Designing an antibody against the signal recognition particle 19 kDa protein

The starting design is an antibody Fv whose heavy and light chains rest against a helix, a strand and neighbouring loops of its target, the signal recognition particle 19 kDa protein. Nothing here is measured: every structure and every change in binding is a computed prediction.

Target sequence: MRRRDEIVLWPAYFDLTKTRSQGRRVPKKLAKANPSVDDIAKALQSLNVPHRIVPDAAYPRIPYERKGMILVKKVMPKNKFIKEVAAKIESSRSISGARKT

Starting design: VH: QVQLVQSGAEVKKPGASVKVSCKASGYTSTYDNVHWVRQAPGQGLEWMGTIALSDGSTNYAQKFQGRVSMTRDTSTSTVYMELSSLRYEDTAVYYCARTVLLVIGGNELEYGSYLDYWGQGTLVTVSS VL: QSVLTQPASVSGSPGQSITISCTGTSSDKVNLNLVSWYQQHPGKAPKLMIYEVSKRPSGVSSRFSGSKSGNTASLTISGLQAEDEADYYCFSLLGGGVMVFGGGTKLTVL

Predicted complex (target, then binder):
């Protein structure tokens, strides 16, 4: 399933409702409550980054939550990439909020 | 399978705007990105920008920032590229291009960043 | 100026192999792991030949192959044919959602 040149993005990485020990990997101001693989995928599409969606995959730290995962070809160091994706998720949330027509 | 049909050739004066359409037929998906690429006579390919069909978000090449606007109409499977404040050097063939979502291994989906379907091109001539 | 540099032209005789290079100006700004290659005949839209360095779409001849070493991606055409005479472009991600084409290479079949 996962290829050698891919990294995994879990929804928990971006989840405002999680602590860092629970798997969040960005500051709370870049996080979203209960993010989905769809939120991550839209950010990746906006960034023109190839990715694969594996629905219903279970995050190892929370194995009873089957929220899926995203596999992404490694294009930069993982920690830097996670922040870039988080920033794009936050930007999209602002654009698609109550002002969306 | 997927066909991209663009609007017809246009002749515009300097300072005007042009809006080129790109309509998809055949299998289509709201997960695809649509790119706009132009080519001036005798020149190479120039990437102008991308619109994501899922939410309408855009990225533009710095050169076109402020002059280009890309929009979508998902009900007609059509995207638009509008270039304003036209100059003589904007004379070019304008292409739309997109990737297609691939289903791999059961319920896995793959999104690419390559351009495997191209429209026929739209010649825009800027002339006084 | 393009951040992806290609030779302006290359030539070969029928039956030979030729290679077209695509070199990034900075490895920090361009990820050649995503490079794709496009063939364009005069008056026609480009056609995808190679994606993600070395993958070949269905319907593209196995005479076309791609590779990467260091900061250079390469398109190789073996068994050169007259129909291969065209312009060739590399294309990849710069980051932040921005994409870029190389300057293009005219292939002449002698």

Numbering runs sequentially along each chain, without an antibody scheme. Antibody residues are always labelled heavy or light, and all others belong to the target.

The first and second heavy-chain binding loops gather around target Gln45 and Asn48, where the helix ends. The third, CDR-H3, lies along the strand, making backbone hydrogen bonds to His51 and Ile53 and a salt bridge to Arg52. The light chain meets Asn48, Pro50, Lys73 and Val75. Each variant is built on the best design so far and compared with it, and only improvements are kept.

Q: Heavy Ser113 rests on target Pro50, and light Leu34 on Pro50, Lys73 and Val75. In what direction, if any, would heavy S113W + light L34W move predicted binding?

A: Downward. Heavy Trp113 adds contact with Asn48 and Val49, while light Trp34 loses Val75. Two large rings may crowd Pro50, though neither substitution can be blamed alone.

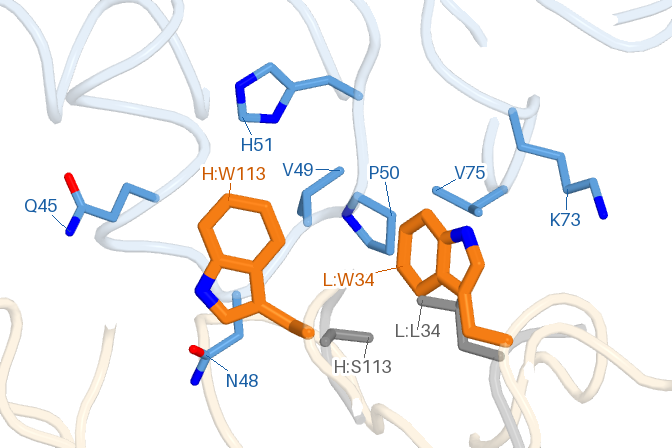
Heavy S113W + light L34W near target Asn48, Pro50 and Lys73, with old side chains gray, new ones orange and target residues blue. In every panel, a dashed line is a polar contact in that particular model; only those that persist from model to model count as bonds in the text.

Q: Light Gly96 only grazes target Leu47 and Glu84. Would the light G96L variant be expected to bind more weakly or more strongly?

A: More strongly, the prediction says, so it becomes the best design so far. The leucine settles against Leu47, Met76 and Glu84, and light Gly97 gains a backbone hydrogen bond with Leu47. A nonpolar side chain probably covers a largely hydrophobic patch that glycine leaves open.

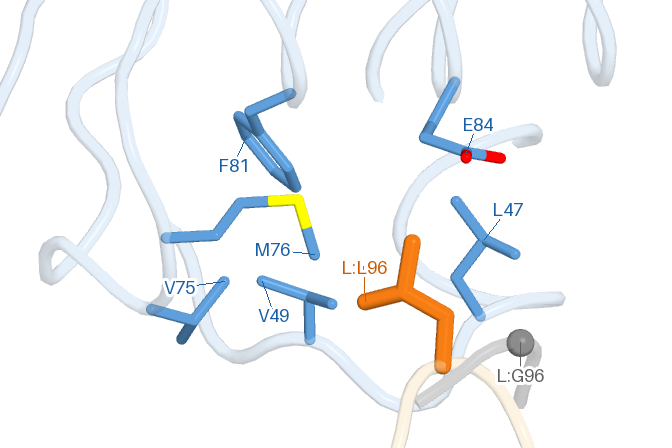
Light G96L beside target Leu47, Met76 and Glu84.

Q: Heavy Asn33 hydrogen-bonds to target Asn48 and the Gln45 backbone. How does heavy N33Y compare with the best design so far?

A: It is predicted to do far worse. Tyrosine still touches Gln45 but makes neither bond, and heavy Thr50 loses its own bond to Asn48. The ring seems to disrupt a polar network suited to a small amide.

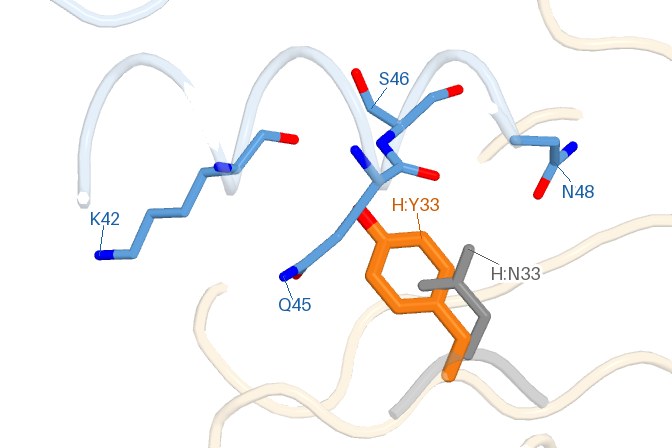
Heavy N33Y beside target Gln45 and Asn48.

Q: Light Glu52 forms a salt bridge with target Lys73. What's the verdict on light E52D?

A: Neutral, with predicted binding about the same. The shorter aspartate hardly reaches Lys73, which suggests the bridge contributes little.

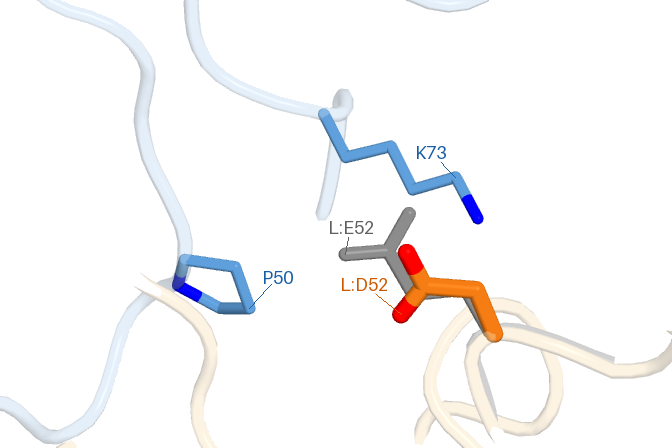
Light E52D near target Pro50 and Lys73.

Q: Heavy Asp32 just brushes target Gln45. Would heavy D32E tighten or loosen the modelled grip?

A: Likely neither. Heavy Glu32 hydrogen-bonds to Gln45, but through its backbone, so the longer side chain appears to add nothing.

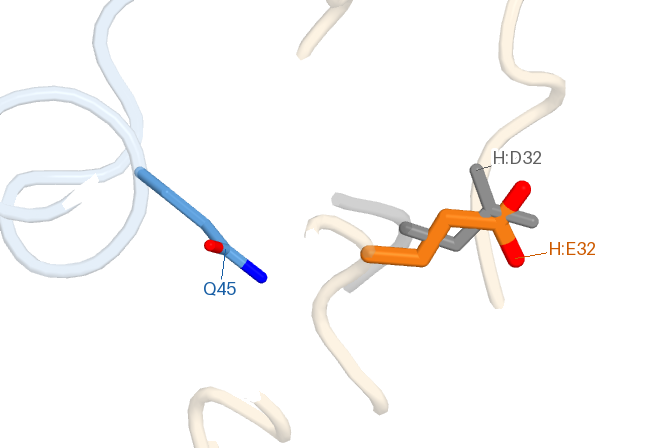
Heavy D32E next to target Gln45.

Q: Light Asn31 touches target Val75 and hydrogen-bonds to its backbone. Which way, if at all, would light N31L move predicted binding?

A: It stays about level. Leucine keeps the contact without the bond, while light Asn33 gains a bond to the Lys74 backbone. These and other small shifts may cancel out.

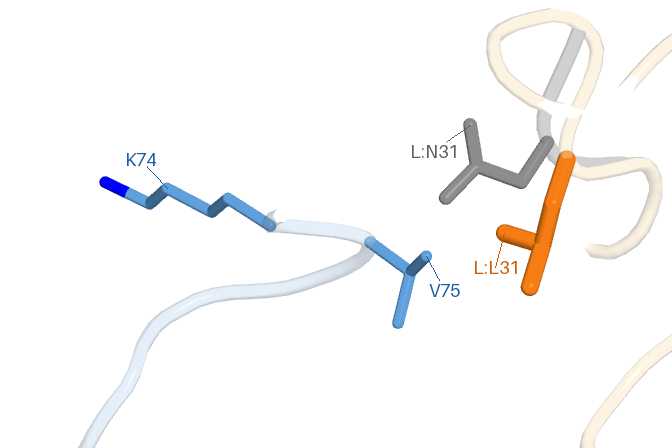
Light N31L beside target Lys74 and Val75.

Q: Heavy Ser54 touches target Lys42 and hydrogen-bonds to Gln45, while light Asn31 bonds to the Val75 backbone. Would heavy S54N + light N31D give weaker or stronger predicted binding?

A: Weaker, most likely. Heavy Asn54 keeps serine's contacts and also presses on Gln45, while light Asp31 loses the Val75 bond. Leucine lost that bond without evident cost, so the new charge or the larger heavy-chain residue may be responsible. The contacts do not settle which.

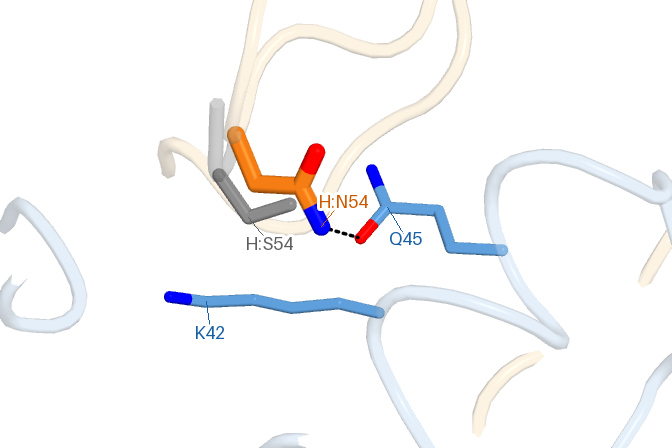
Heavy S54N beside target Lys42 and Gln45.

Q: Light Asn31 bonds to target Val75, and light Asn33 skims Lys73 and Lys74. How does light N31F + light N33D measure up?

A: It is expected to roughly match the best design so far. Phenylalanine rests on Val75, and the aspartate's backbone bonds to Lys73. The Val75 hydrogen bond and the light Glu52 salt bridge disappear, again suggesting that both are dispensable.

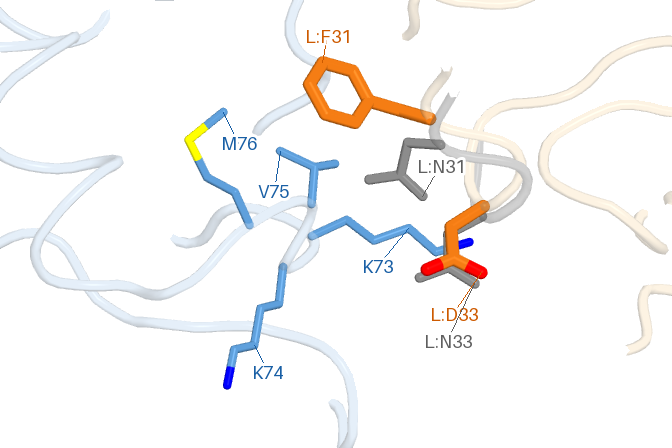
Light N31F + light N33D near target Lys73, Lys74 and Val75.

Q: Light Met99 lies against target Asn48. What's the verdict on light M99P?

A: Unfavourable, with much weaker predicted binding. Proline scarcely reaches Asn48, and the bond from heavy Thr50 to Asn48 is among the contacts lost, although others form elsewhere. Proline probably removes support around Asn48, and its rigid backbone may also distort the loop.

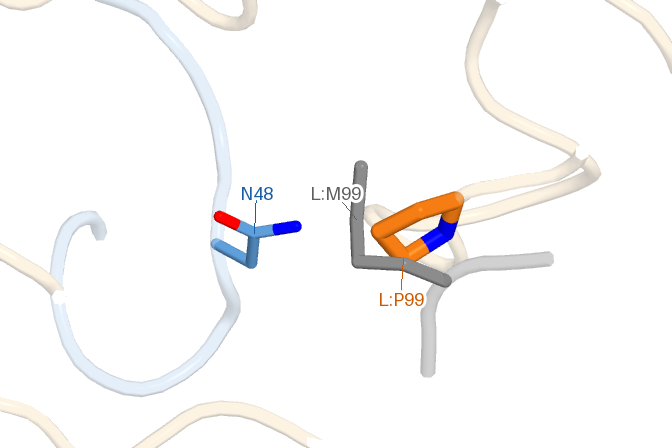
Light M99P next to target Asn48.

Q: Heavy Ile104 leans on target Arg52. Would heavy I104Y tighten or loosen the predicted hold?

A: Probably neither. Tyrosine keeps that contact and adds a hydrogen bond to Arg3. Such a bond may gain little if it merely replaces bonds to water.

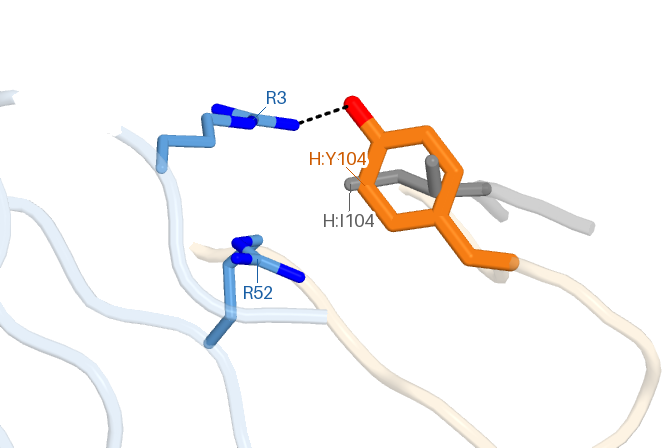
Heavy I104Y near target Arg3 and Arg52.

Q: Heavy Ser54 meets target Lys42 and Gln45, and heavy Ile104 meets Arg52. In what direction would heavy S54T + heavy I104V shift computed binding?

A: In no clear direction. Threonine loses the Gln45 bond and makes only faint contact, and valine has no steady partner. Neither original contact seems essential.

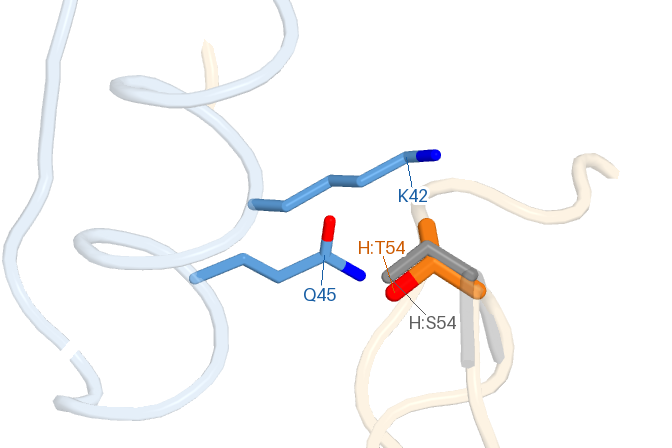
Heavy S54T beside target Lys42 and Gln45.

Q: Light Glu52 pairs its charge with target Lys73. Would light E52F be predicted to bind more weakly or more strongly?

A: Probably neither; the two are roughly equal. The ring gives up the salt bridge and lies against Pro50 and Lys73. Together with the aspartate result, this points to a tolerant position.

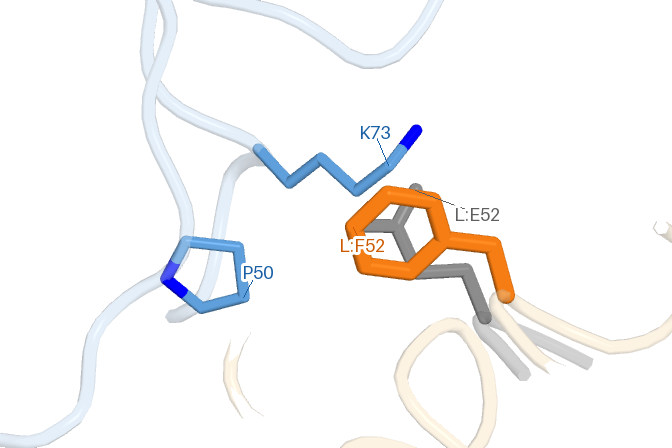
Light E52F near target Pro50 and Lys73.

Q: Heavy Gly112 is in faint contact with target Pro50, and light Asn31 bonds to Val75. How does heavy G112D + light N31F fare against the best design so far?

A: It is predicted to do about as well. Aspartate rests on Pro50, and phenylalanine touches Val75 without the hydrogen bond. A charged group presumably gains little from proline's nonpolar ring.

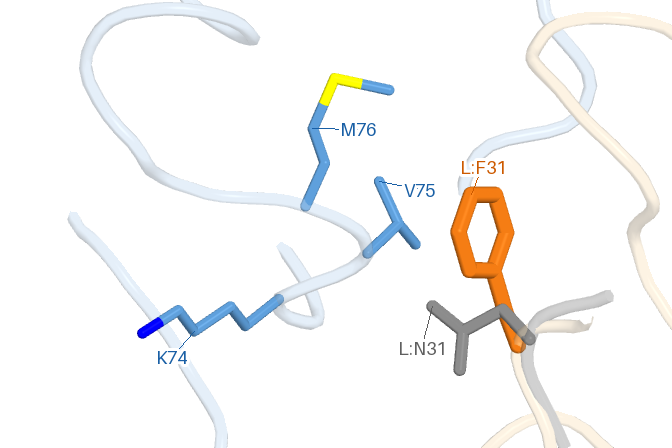
Light N31F beside target Lys74, Val75 and Met76.

Q: Heavy Ser113 sits against target Pro50. What's the verdict on heavy S113N?

A: Favourable: predicted binding improves, and the substitution is kept alongside light G96L. Asparagine retains the Pro50 contact and adds a hydrogen bond to the Asn48 backbone. Its amide probably reaches a partner that serine is too short to engage.

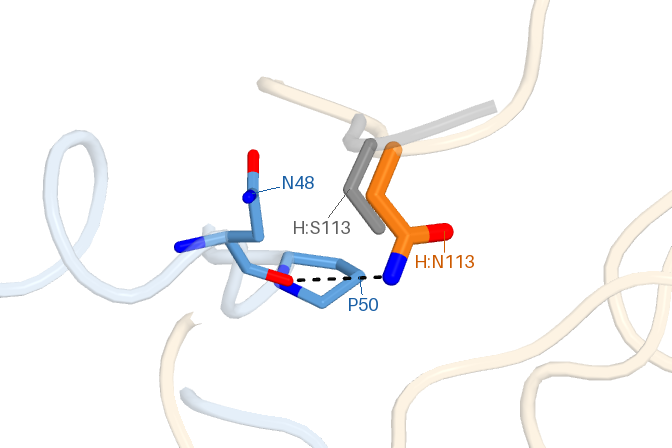
Heavy S113N beside target Asn48 and Pro50.

Q: Heavy Asn33 still bonds to target Asn48 and the Gln45 backbone. Would heavy N33L tighten or loosen the modelled grip?

A: Loosen it. Leucine hardly engages either residue, and heavy Thr50 loses its hold on Asn48. Because leucine is close to asparagine in size, this position appears to need the amide's hydrogen bonds as well as a compact shape.

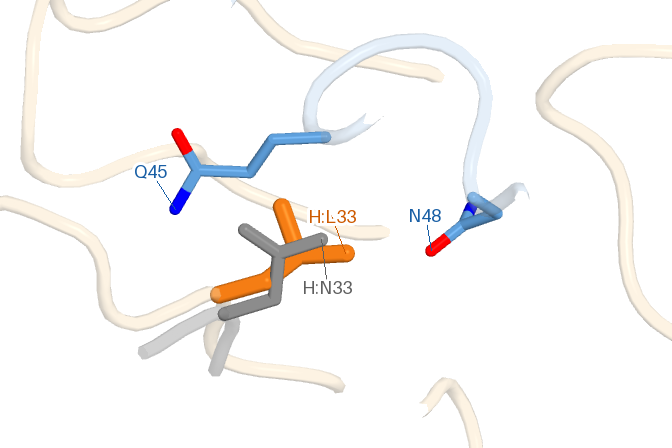
Heavy N33L near target Gln45 and Asn48.

Q: Heavy Tyr31 bonds to target Gln45 through its backbone. Heavy Tyr111 touches Gln45, His51 and Ile53 and shares a backbone bond with His51. Which way would heavy Y31R + heavy Y111L move predicted binding?

A: Upward, and both substitutions are kept. Arginine forms a salt bridge with Asp38, leucine gives up only the Ile53 contact, and both backbone bonds survive. Heavy Asp32, heavy Ala52 and heavy Ser54 also gain contacts with Gln45. The new charge pair is a plausible cause, but neither substitution is tested alone.

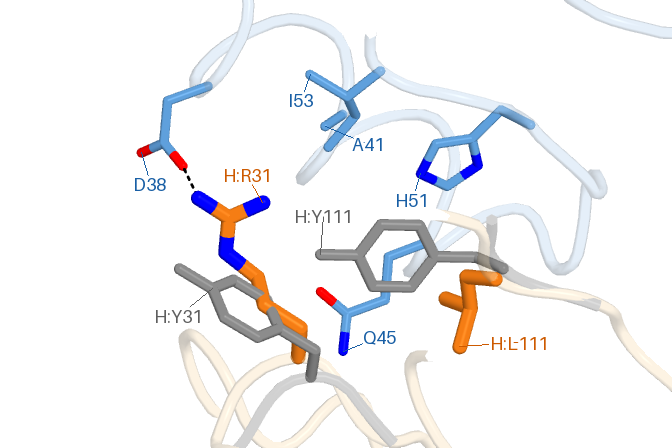
Heavy Y31R + heavy Y111L near target Asp38, Gln45, His51 and Ile53.

Q: Heavy Asn107 rests on target Pro55 and hydrogen-bonds to Asp56. Would heavy N107G make predicted binding weaker or stronger?

A: Probably neither, so asparagine stays. Glycine only grazes Ile53 and Pro55, and heavy Glu110 no longer lies against Arg52. The contacts do not explain why these losses cost so little.

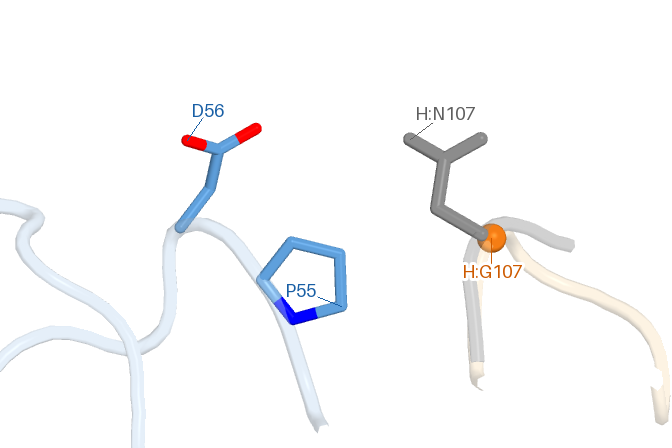
Heavy N107G beside target Pro55 and Asp56.

The best design overall carries light G96L + heavy S113N + heavy Y31R + heavy Y111L. It is predicted to bind far better than the starting design, and its interface is modelled with confidence.

Final design: VH: QVQLVQSGAEVKKPGASVKVSCKASGYTSTRDNVHWVRQAPGQGLEWMGTIALSDGSTNYAQKFQGRVSMTRDTSTSTVYMELSSLRYEDTAVYYCARTVLLVIGGNELELGNYLDYWGQGTLVTVSS VL: QSVLTQPASVSGSPGQSITISCTGTSSDKVNLNLVSWYQQHPGKAPKLMIYEVSKRPSGVSSRFSGSKSGNTASLTISGLQAEDEADYYCFSLLGLGVMVFGGGTKLTVL

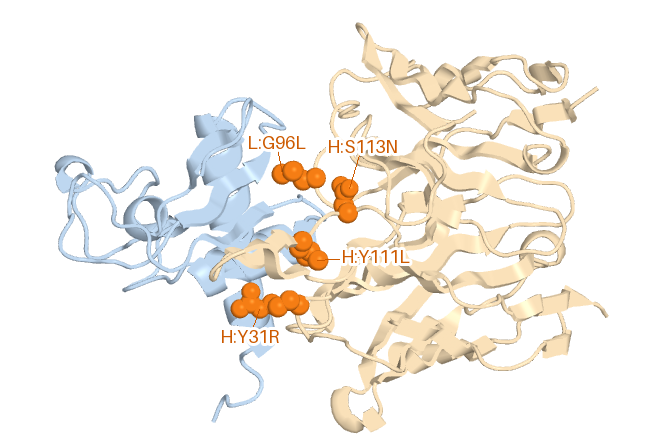
The final complex, with the target pale blue, the antibody pale orange and the side chains that differ from the start as orange spheres.

Above all, the predictions favour a close polar fit around target Gln45 and Asn48. That means the small amide of heavy Asn33, the hydroxyl of heavy Thr50, the flexible nonpolar chain of light Met99, and heavy Asn113 reaching the Asn48 backbone. They also favour a hydrophobic side chain, light Leu96, against Leu47 and Met76. Heavy Arg31, facing acidic Asp38, is favoured together with heavy Leu111, with CDR-H3 keeping its backbone bonds to His51 and Ile53.

Light positions 31 and 52 and heavy positions 32, 104 and 107 accept the single substitutions tried with little predicted effect. The changes to avoid are tyrosine or leucine at heavy position 33 and proline at light position 99, each of which breaks the bond between heavy Thr50 and target Asn48. The predictions also disfavour paired tryptophans around Pro50 and the combination heavy S54N + light N31D.